User: The target is a single-stranded DNA-binding protein from Bacteriovoracales: MSFSQIIIVGHLGADPDLKYTKSQTPVINLSVGSHERLRPTDPKDKKPKTYWHKCRKFGKLAETYKSMLKKGDKVFLKGQLVYDSWEDRSGRHHKDAIIEIDYLEKMHYENVTIDLGE

The starting design is a 69-residue minibinder: MIEKVKERLKYYMLMHKGYTAEFIDNVEKGGPLKDAIEYAINAIIYGIRAILYAIMLRKLIIREKRRNQ

Structure prediction before any mutation:
Amino acid sequence: MSFSQIIIVGHLGADPDLKYTKSQTPVINLSVGSHERLRPTDPKDKKPKTYWHKCRKFGKLAETYKSMLKKGDKVFLKGQLVYDSWEDRSGRHHKDAIIEIDYLEKMHYENVTIDLGE
Amino acid sequence: MIEKVKERLKYYMLMHKGYTAEFIDNVEKGGPLKDAIEYAINAIIYGIRAILYAIMLRKLIIREKRRNQ
Repeated sequence: MSFSQIIIVGHLGADPDLKYTKSQTPVINLSVGSHERLRPTDPKDKKPKTYWHKCRKFGKLAETYKSMLKKGDKVFLKGQLVYDSWEDRSGRHHKDAIIEIDYLEKMHYENVTIDLGE
Repeated sequence: MIEKVKERLKYYMLMHKGYTAEFIDNVEKGGPLKDAIEYAINAIIYGIRAILYAIMLRKLIIREKRRNQ
């Protein structure tokens, strides 16, 4: 038994890209940005980089994500890091790091205060 | 406030419907049991959240109507 998990809190860099496989399974592709964590040993004038993660989700939830997410939305997600390997026409090997989403929740910036006083 | 509660209700209903659809699809395809349980639990959670926000929205709408009378 092995285990791996990636957790990201970040923002969408683009509107979600919904596509369908040959077998008509929905797949949503997301670009989620997170900032580099600066260490105390880093130069004081260093600005954090933004890391853009390729994330995807297969299945019925992909259509739900398309309907509720847009560029700029803040999300919490967790999933597995996987690598898609492929070879181009010139024989060069490529390996894309992709996060396959297990769970995603849209984060809302504003708290809704429950007021049931009437 | 009413618009914020409406938006949150819509979000919870969409997530409830999405997980319900995943659950049904998993059952129909004979998918892994642990996934079915996860989909069902999440459908229930989002459904409960939707119910709570629907109750809150109803109370806010009634309060707004009284204030405007």

Where do they meet?

Reply: Binder helix 1 lies against the target's helical K60, L61 and M68, strand residue K106 and loop residues H108 and E110. Helix 2 reaches the target's strand at Y103 and E105, and the loop beyond. All structures and binding changes here are computed, with no measurement to confirm them.

User: With the start as the reference, what does Y53->R + L60->E do?

Reply: In helix 2, Y53 rests on target V112, while L60 has no steady partner. Predicted affinity is about unchanged, so the reference stays. R53 forms salt bridges with target E110 and D115, but the binder shifts, losing R8's hydrogen bond to target E110 and M56's contact with target I114. Gains and losses may cancel.

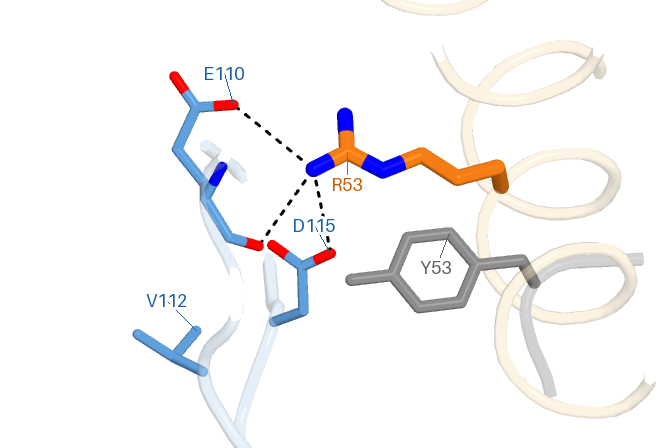
Y53->R near target E110, V112 and D115, with the old side chain gray, the new one orange and target residues blue. Only one of the repeated predictions is pictured each time, with dashes for its possible hydrogen bonds; the text counts only contacts that most of the models share.

User: And Y46->W + K59->R?

Reply: Also in helix 2, Y46 hydrogen-bonds to target Y103, and K59 grazes target L116. Predicted affinity increases, making this the reference. W46 lies against target E105, while R59 has no lasting contact. The larger ring is the likelier cause, though neither mutation is tested alone.

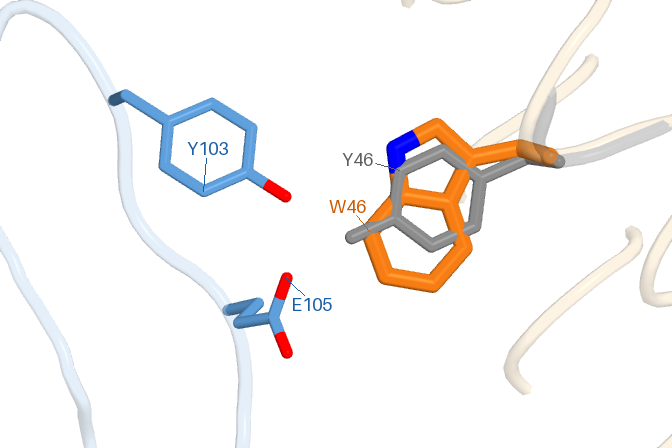
Y46->W with target Y103 and E105.

User: What about R8->I + Y11->D + A21->L?

Reply: In helix 1, R8 hydrogen-bonds to target H108, and A21 touches target K60. Y11 contacts target M68, K106 and H108, bonding to the K106 backbone. This mutant is expected to be a stronger binder and becomes the reference. All three positions keep their packing partners. D11 hydrogen-bonds to target H108, both D11 and binder E7 form salt bridges with target K106, and binder L14 reaches target S67. Binder K4 trades its bridge to target E110 for contact with V112. Acids around the lysine plausibly help, but credit cannot be divided.

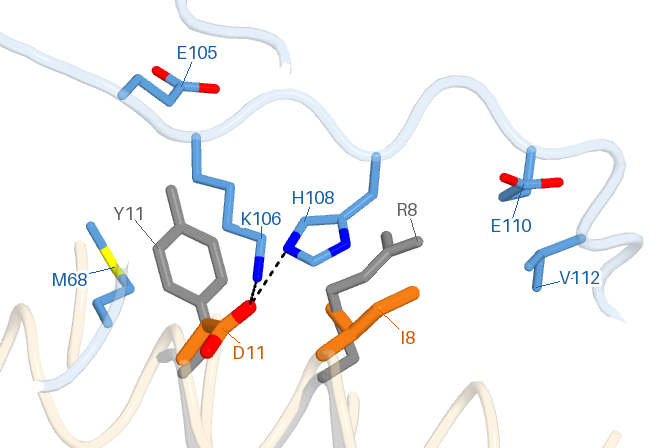
Y11->D and R8->I with target M68, K106, H108 and E110.

User: How does H16->F + A43->T fare?

Reply: Neither H16 in helix 1 nor A43 in helix 2 steadily touches the target. Predicted affinity is higher, and both mutations are kept. F16 and T43 find no partners either, so contacts do not explain the gain.

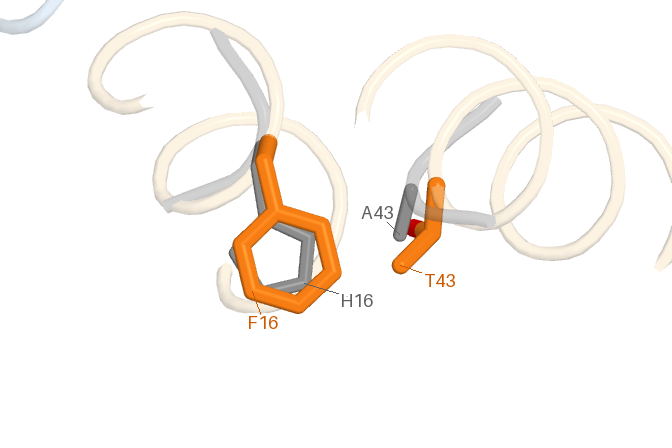
H16->F and A43->T, with no target residue close enough to draw.

User: What happens with N42->Y + R63->Y?

Reply: In helix 2, N42 brushes target Y103, and R63 forms a salt bridge with target D115. The mutant scores level with the reference and is set aside. Y42 settles against target Y103, perhaps offsetting the loss of the bridge and of D11's packing against target K106.

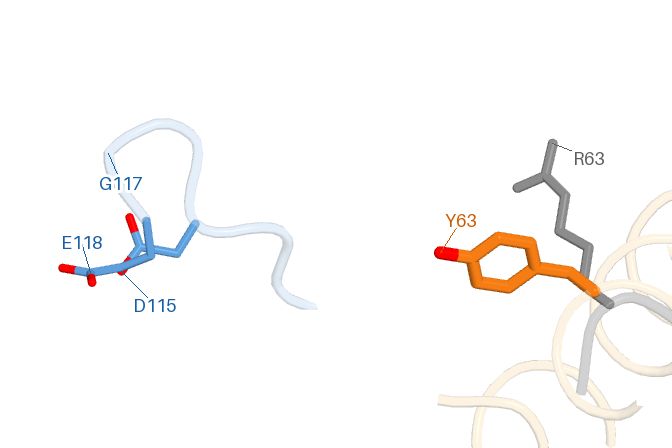
R63->Y with target D115, G117 and E118.

User: And I8->R + D11->Y + R63->E?

Reply: I8 touches target H108, D11 engages target M68, K106 and H108, and R63 pairs with target D115. Predicted affinity decreases, so the reference holds. R8 and Y11 hydrogen-bond to the target's backbone, but the salt bridges to target K106 and D115 disappear, and binder L14 leaves target S67 and M68. This fits a preference for aspartate at 11, although the other mutations may contribute.

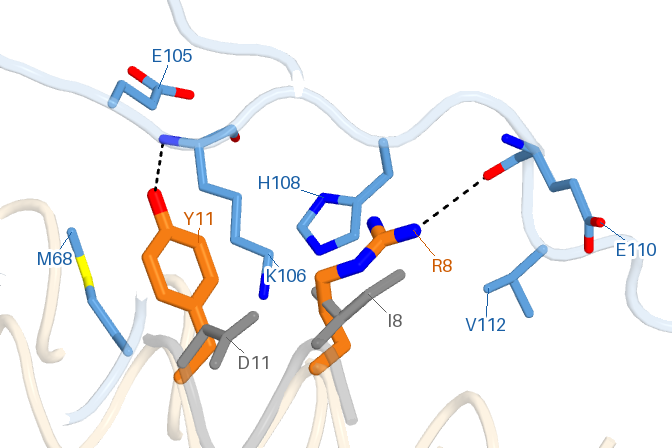
D11->Y and I8->R with target M68, K106, H108 and E110.

User: What does D11->E do alone?

Reply: D11 sits against target M68, bridges to K106 and hydrogen-bonds to H108. The mutant is expected to be a weaker binder and is dropped. E11 still touches target K106 and bonds to H108, but loses M68, and neither it nor binder E7 bridges to the lysine. With charge unchanged, the extra methylene probably spoils the fit.

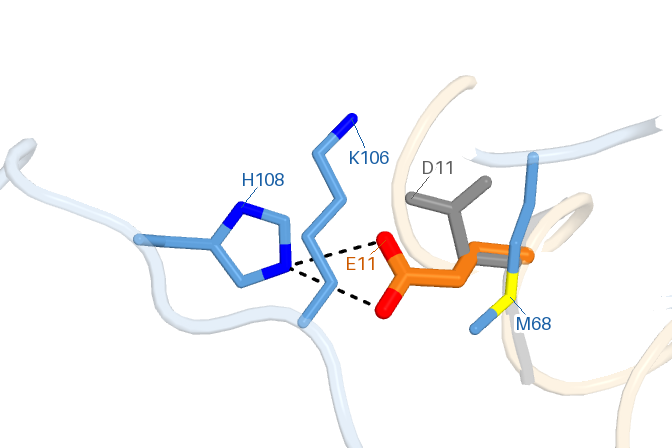
D11->E with target M68, K106 and H108.

User: And Y19->D?

Reply: Y19, in helix 1, leans on target L61. Predicted affinity is lower, so tyrosine stays. D19 still touches that leucine, and binder M15 and W46 gain contacts with target Y65 and Y103, respectively. A small charged group probably covers the hydrophobic leucine less well than a ring.

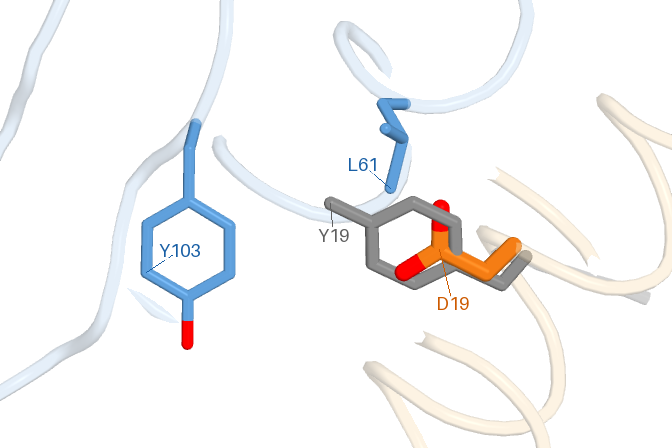
Y19->D with target L61 and Y103.

User: What about D11->V + W46->Y + R63->E?

Reply: D11 contacts target M68, K106 and H108, W46 meets target E105, and R63 pairs with target D115. This mutant scores below the reference and is not kept. V11 retains target M68 and H108 but cannot form a salt bridge, Y46 bonds to target Y103 again, and E63 has no partner. Losing the aspartate may matter, though it is not isolated here.

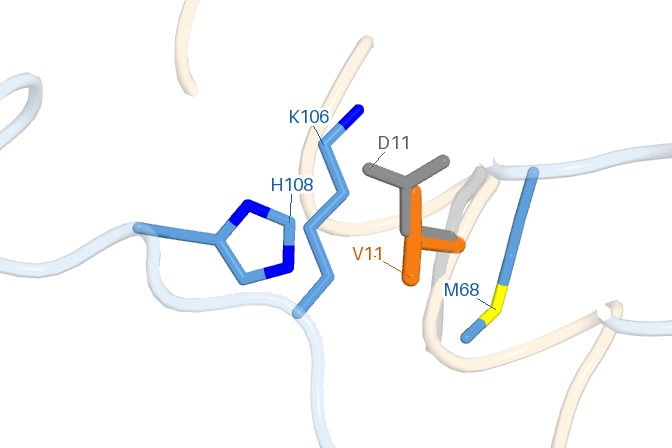
D11->V with target M68, K106 and H108.

User: How does I8->V + Y12->P + Y19->W compare?

Reply: I8 rests on target H108, Y12 skims it, and Y19 covers target L61. Predicted affinity is far lower, leaving the reference in place. W19 reaches target L61 and Y103, but V8 and P12 have no steady contacts, and binder E7 and R63 lose their salt bridges. Proline lacks the backbone hydrogen-bond donor a helix uses, so it may distort helix 1. Tryptophan's own effect is unknown.

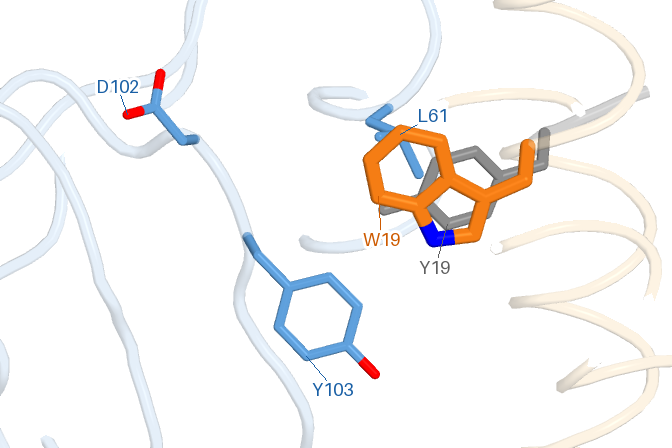
Y19->W with target L61, D102 and Y103.

User: And M15->P + R63->V?

Reply: M15 lies against target M68, and R63 bridges to target D115. Predicted affinity decreases sharply, and the mutant is discarded. P15 still touches target M68, but binder D11 no longer does, and the bridges from positions 7 and 63 vanish. A proline within helix 1 is again the main suspect.

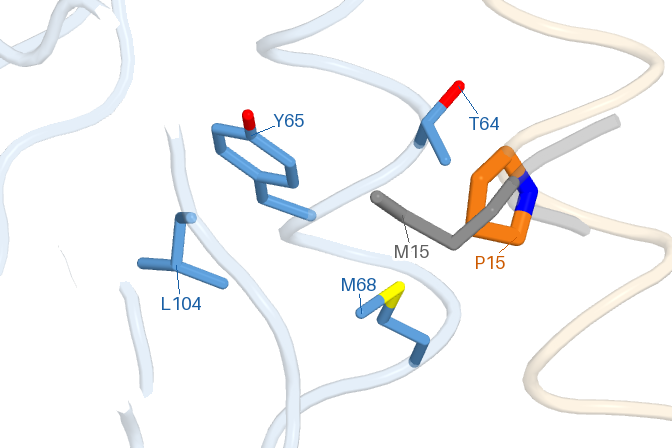
M15->P with target T64, Y65, M68 and L104.

User: What does E28->K do?

Reply: E28, in helix 1, has no steady target contact. The mutant scores above the reference and replaces it. K28 has no partner either, though binder M1 now touches target I114. Longer-range charge effects are possible, but the contacts give no clear explanation.

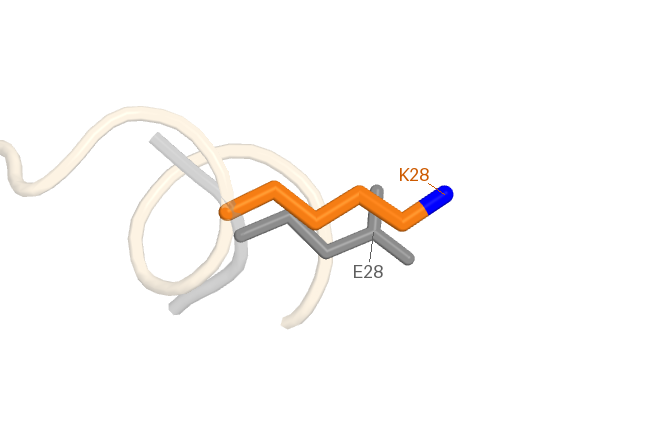
E28->K, with no target residue close enough to draw.

User: And R63->M?

Reply: In this reference, R63 pairs with target E118. Predicted affinity holds about steady, and arginine stays. M63 has no lasting contact, suggesting the bridge adds little. The earlier losses involving position 63 may therefore come from the accompanying mutations, though glutamate there could also repel the target's acidic tail.

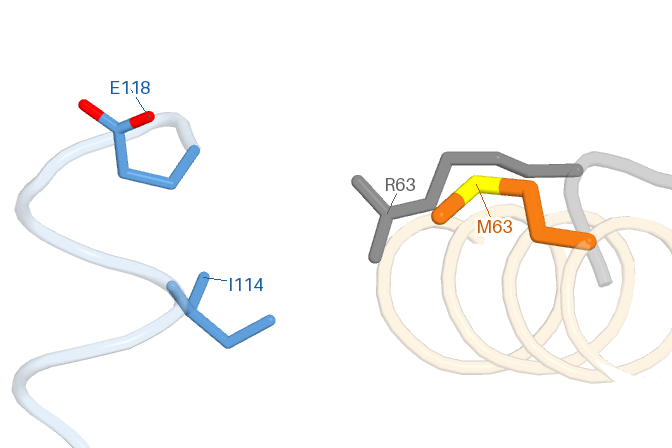
R63->M with target I114 and E118.

User: What about R66->K + R67->K?

Reply: At the end of helix 2, R66 has no target partner, and R67 bridges to target E118. The mutant scores about the same, so the reference stands. Neither lysine holds a contact, so this bridge also looks dispensable.

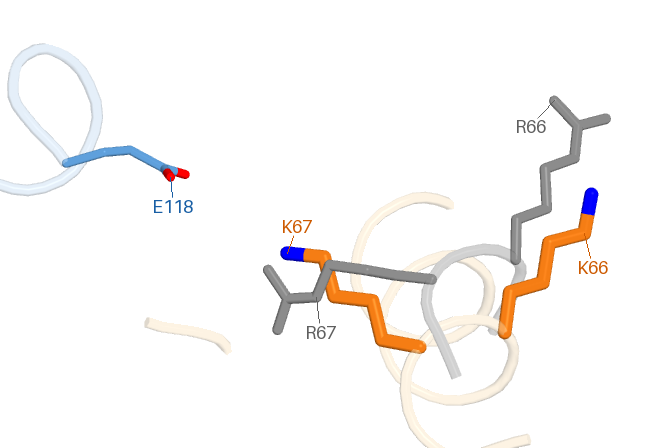
R67->K and R66->K with target E118.

User: How does I8->L + E22->A + R49->N fare?

Reply: I8 touches target H108, E22 hydrogen-bonds to the backbone of target K60 and L61, and R49 bridges to target E105. The mutant is expected to be a much weaker binder and is rejected. L8 keeps its contact, but A22 only grazes its partners and N49 loses the bridge. E22 probably caps the start of the target helix, where exposed backbone NH groups suit a carboxylate. Its share of the loss cannot be separated from the others.

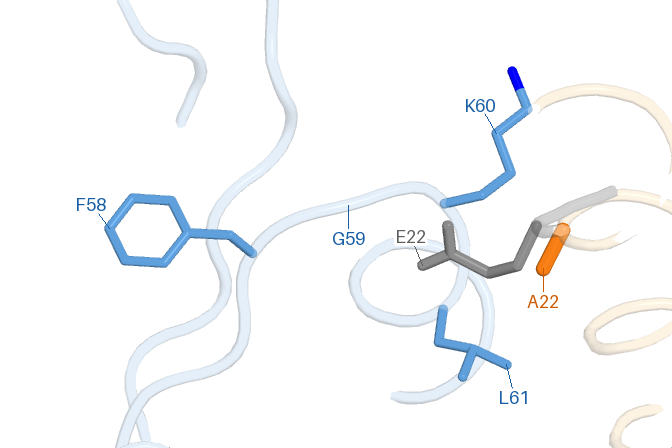
E22->A with target F58, G59, K60 and L61.

User: And Y12->N?

Reply: Y12 makes only glancing contact with target H108. Predicted affinity is essentially the same, and the reference is retained. N12 has no steady partner, while binder K4 gains target H108 and M1 leaves target I114. The ring seems unnecessary, so the earlier loss with P12 more likely reflects backbone strain or its companion mutations.

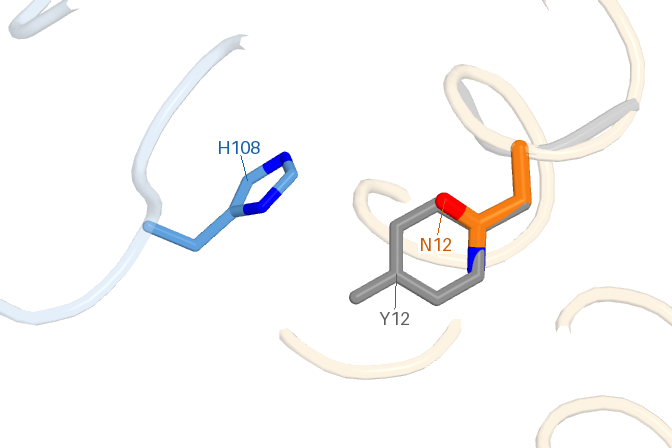
Y12->N with target H108.

User: Which design is best overall?

Reply: The reference carrying R8->I + Y11->D + H16->F + A21->L + E28->K + A43->T + Y46->W + K59->R, whose predicted affinity is far higher than the start's. Its interface is modelled with confidence, and its sequence is: MIEKVKEILKDYMLMFKGYTLEFIDNVKKGGPLKDAIEYAINTIIWGIRAILYAIMLRRLIIREKRRNQ

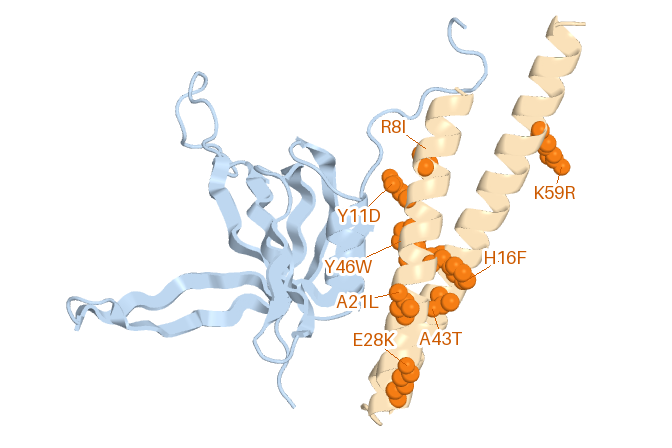
The final complex, with the target pale blue, the binder pale orange and side chains that differ from the start as orange spheres.

User: What does this target want from a binder?

Reply: The predictions favor an unbroken helix 1 with well-placed acids: a short aspartate at 11 beside target K106 and H108, supported by binder E7, and probably glutamate at 22 against the backbone of target K60 and L61. Hydrophobic side chains surround them, with Y19 on target L61, L14 and M15 on target M68, I8 on target H108 and L21 on target K60. On helix 2, W46 and R49 appear to suit target E105, though neither is tested alone. Binder K28, and F16 with T43, are favored without direct contacts.

The predictions argue against prolines within helix 1, a longer acid at 11, aspartate at 19, and stripping E22 and R49 together. Individual salt bridges from binder positions 63 and 67 to the target's tail appear to matter little.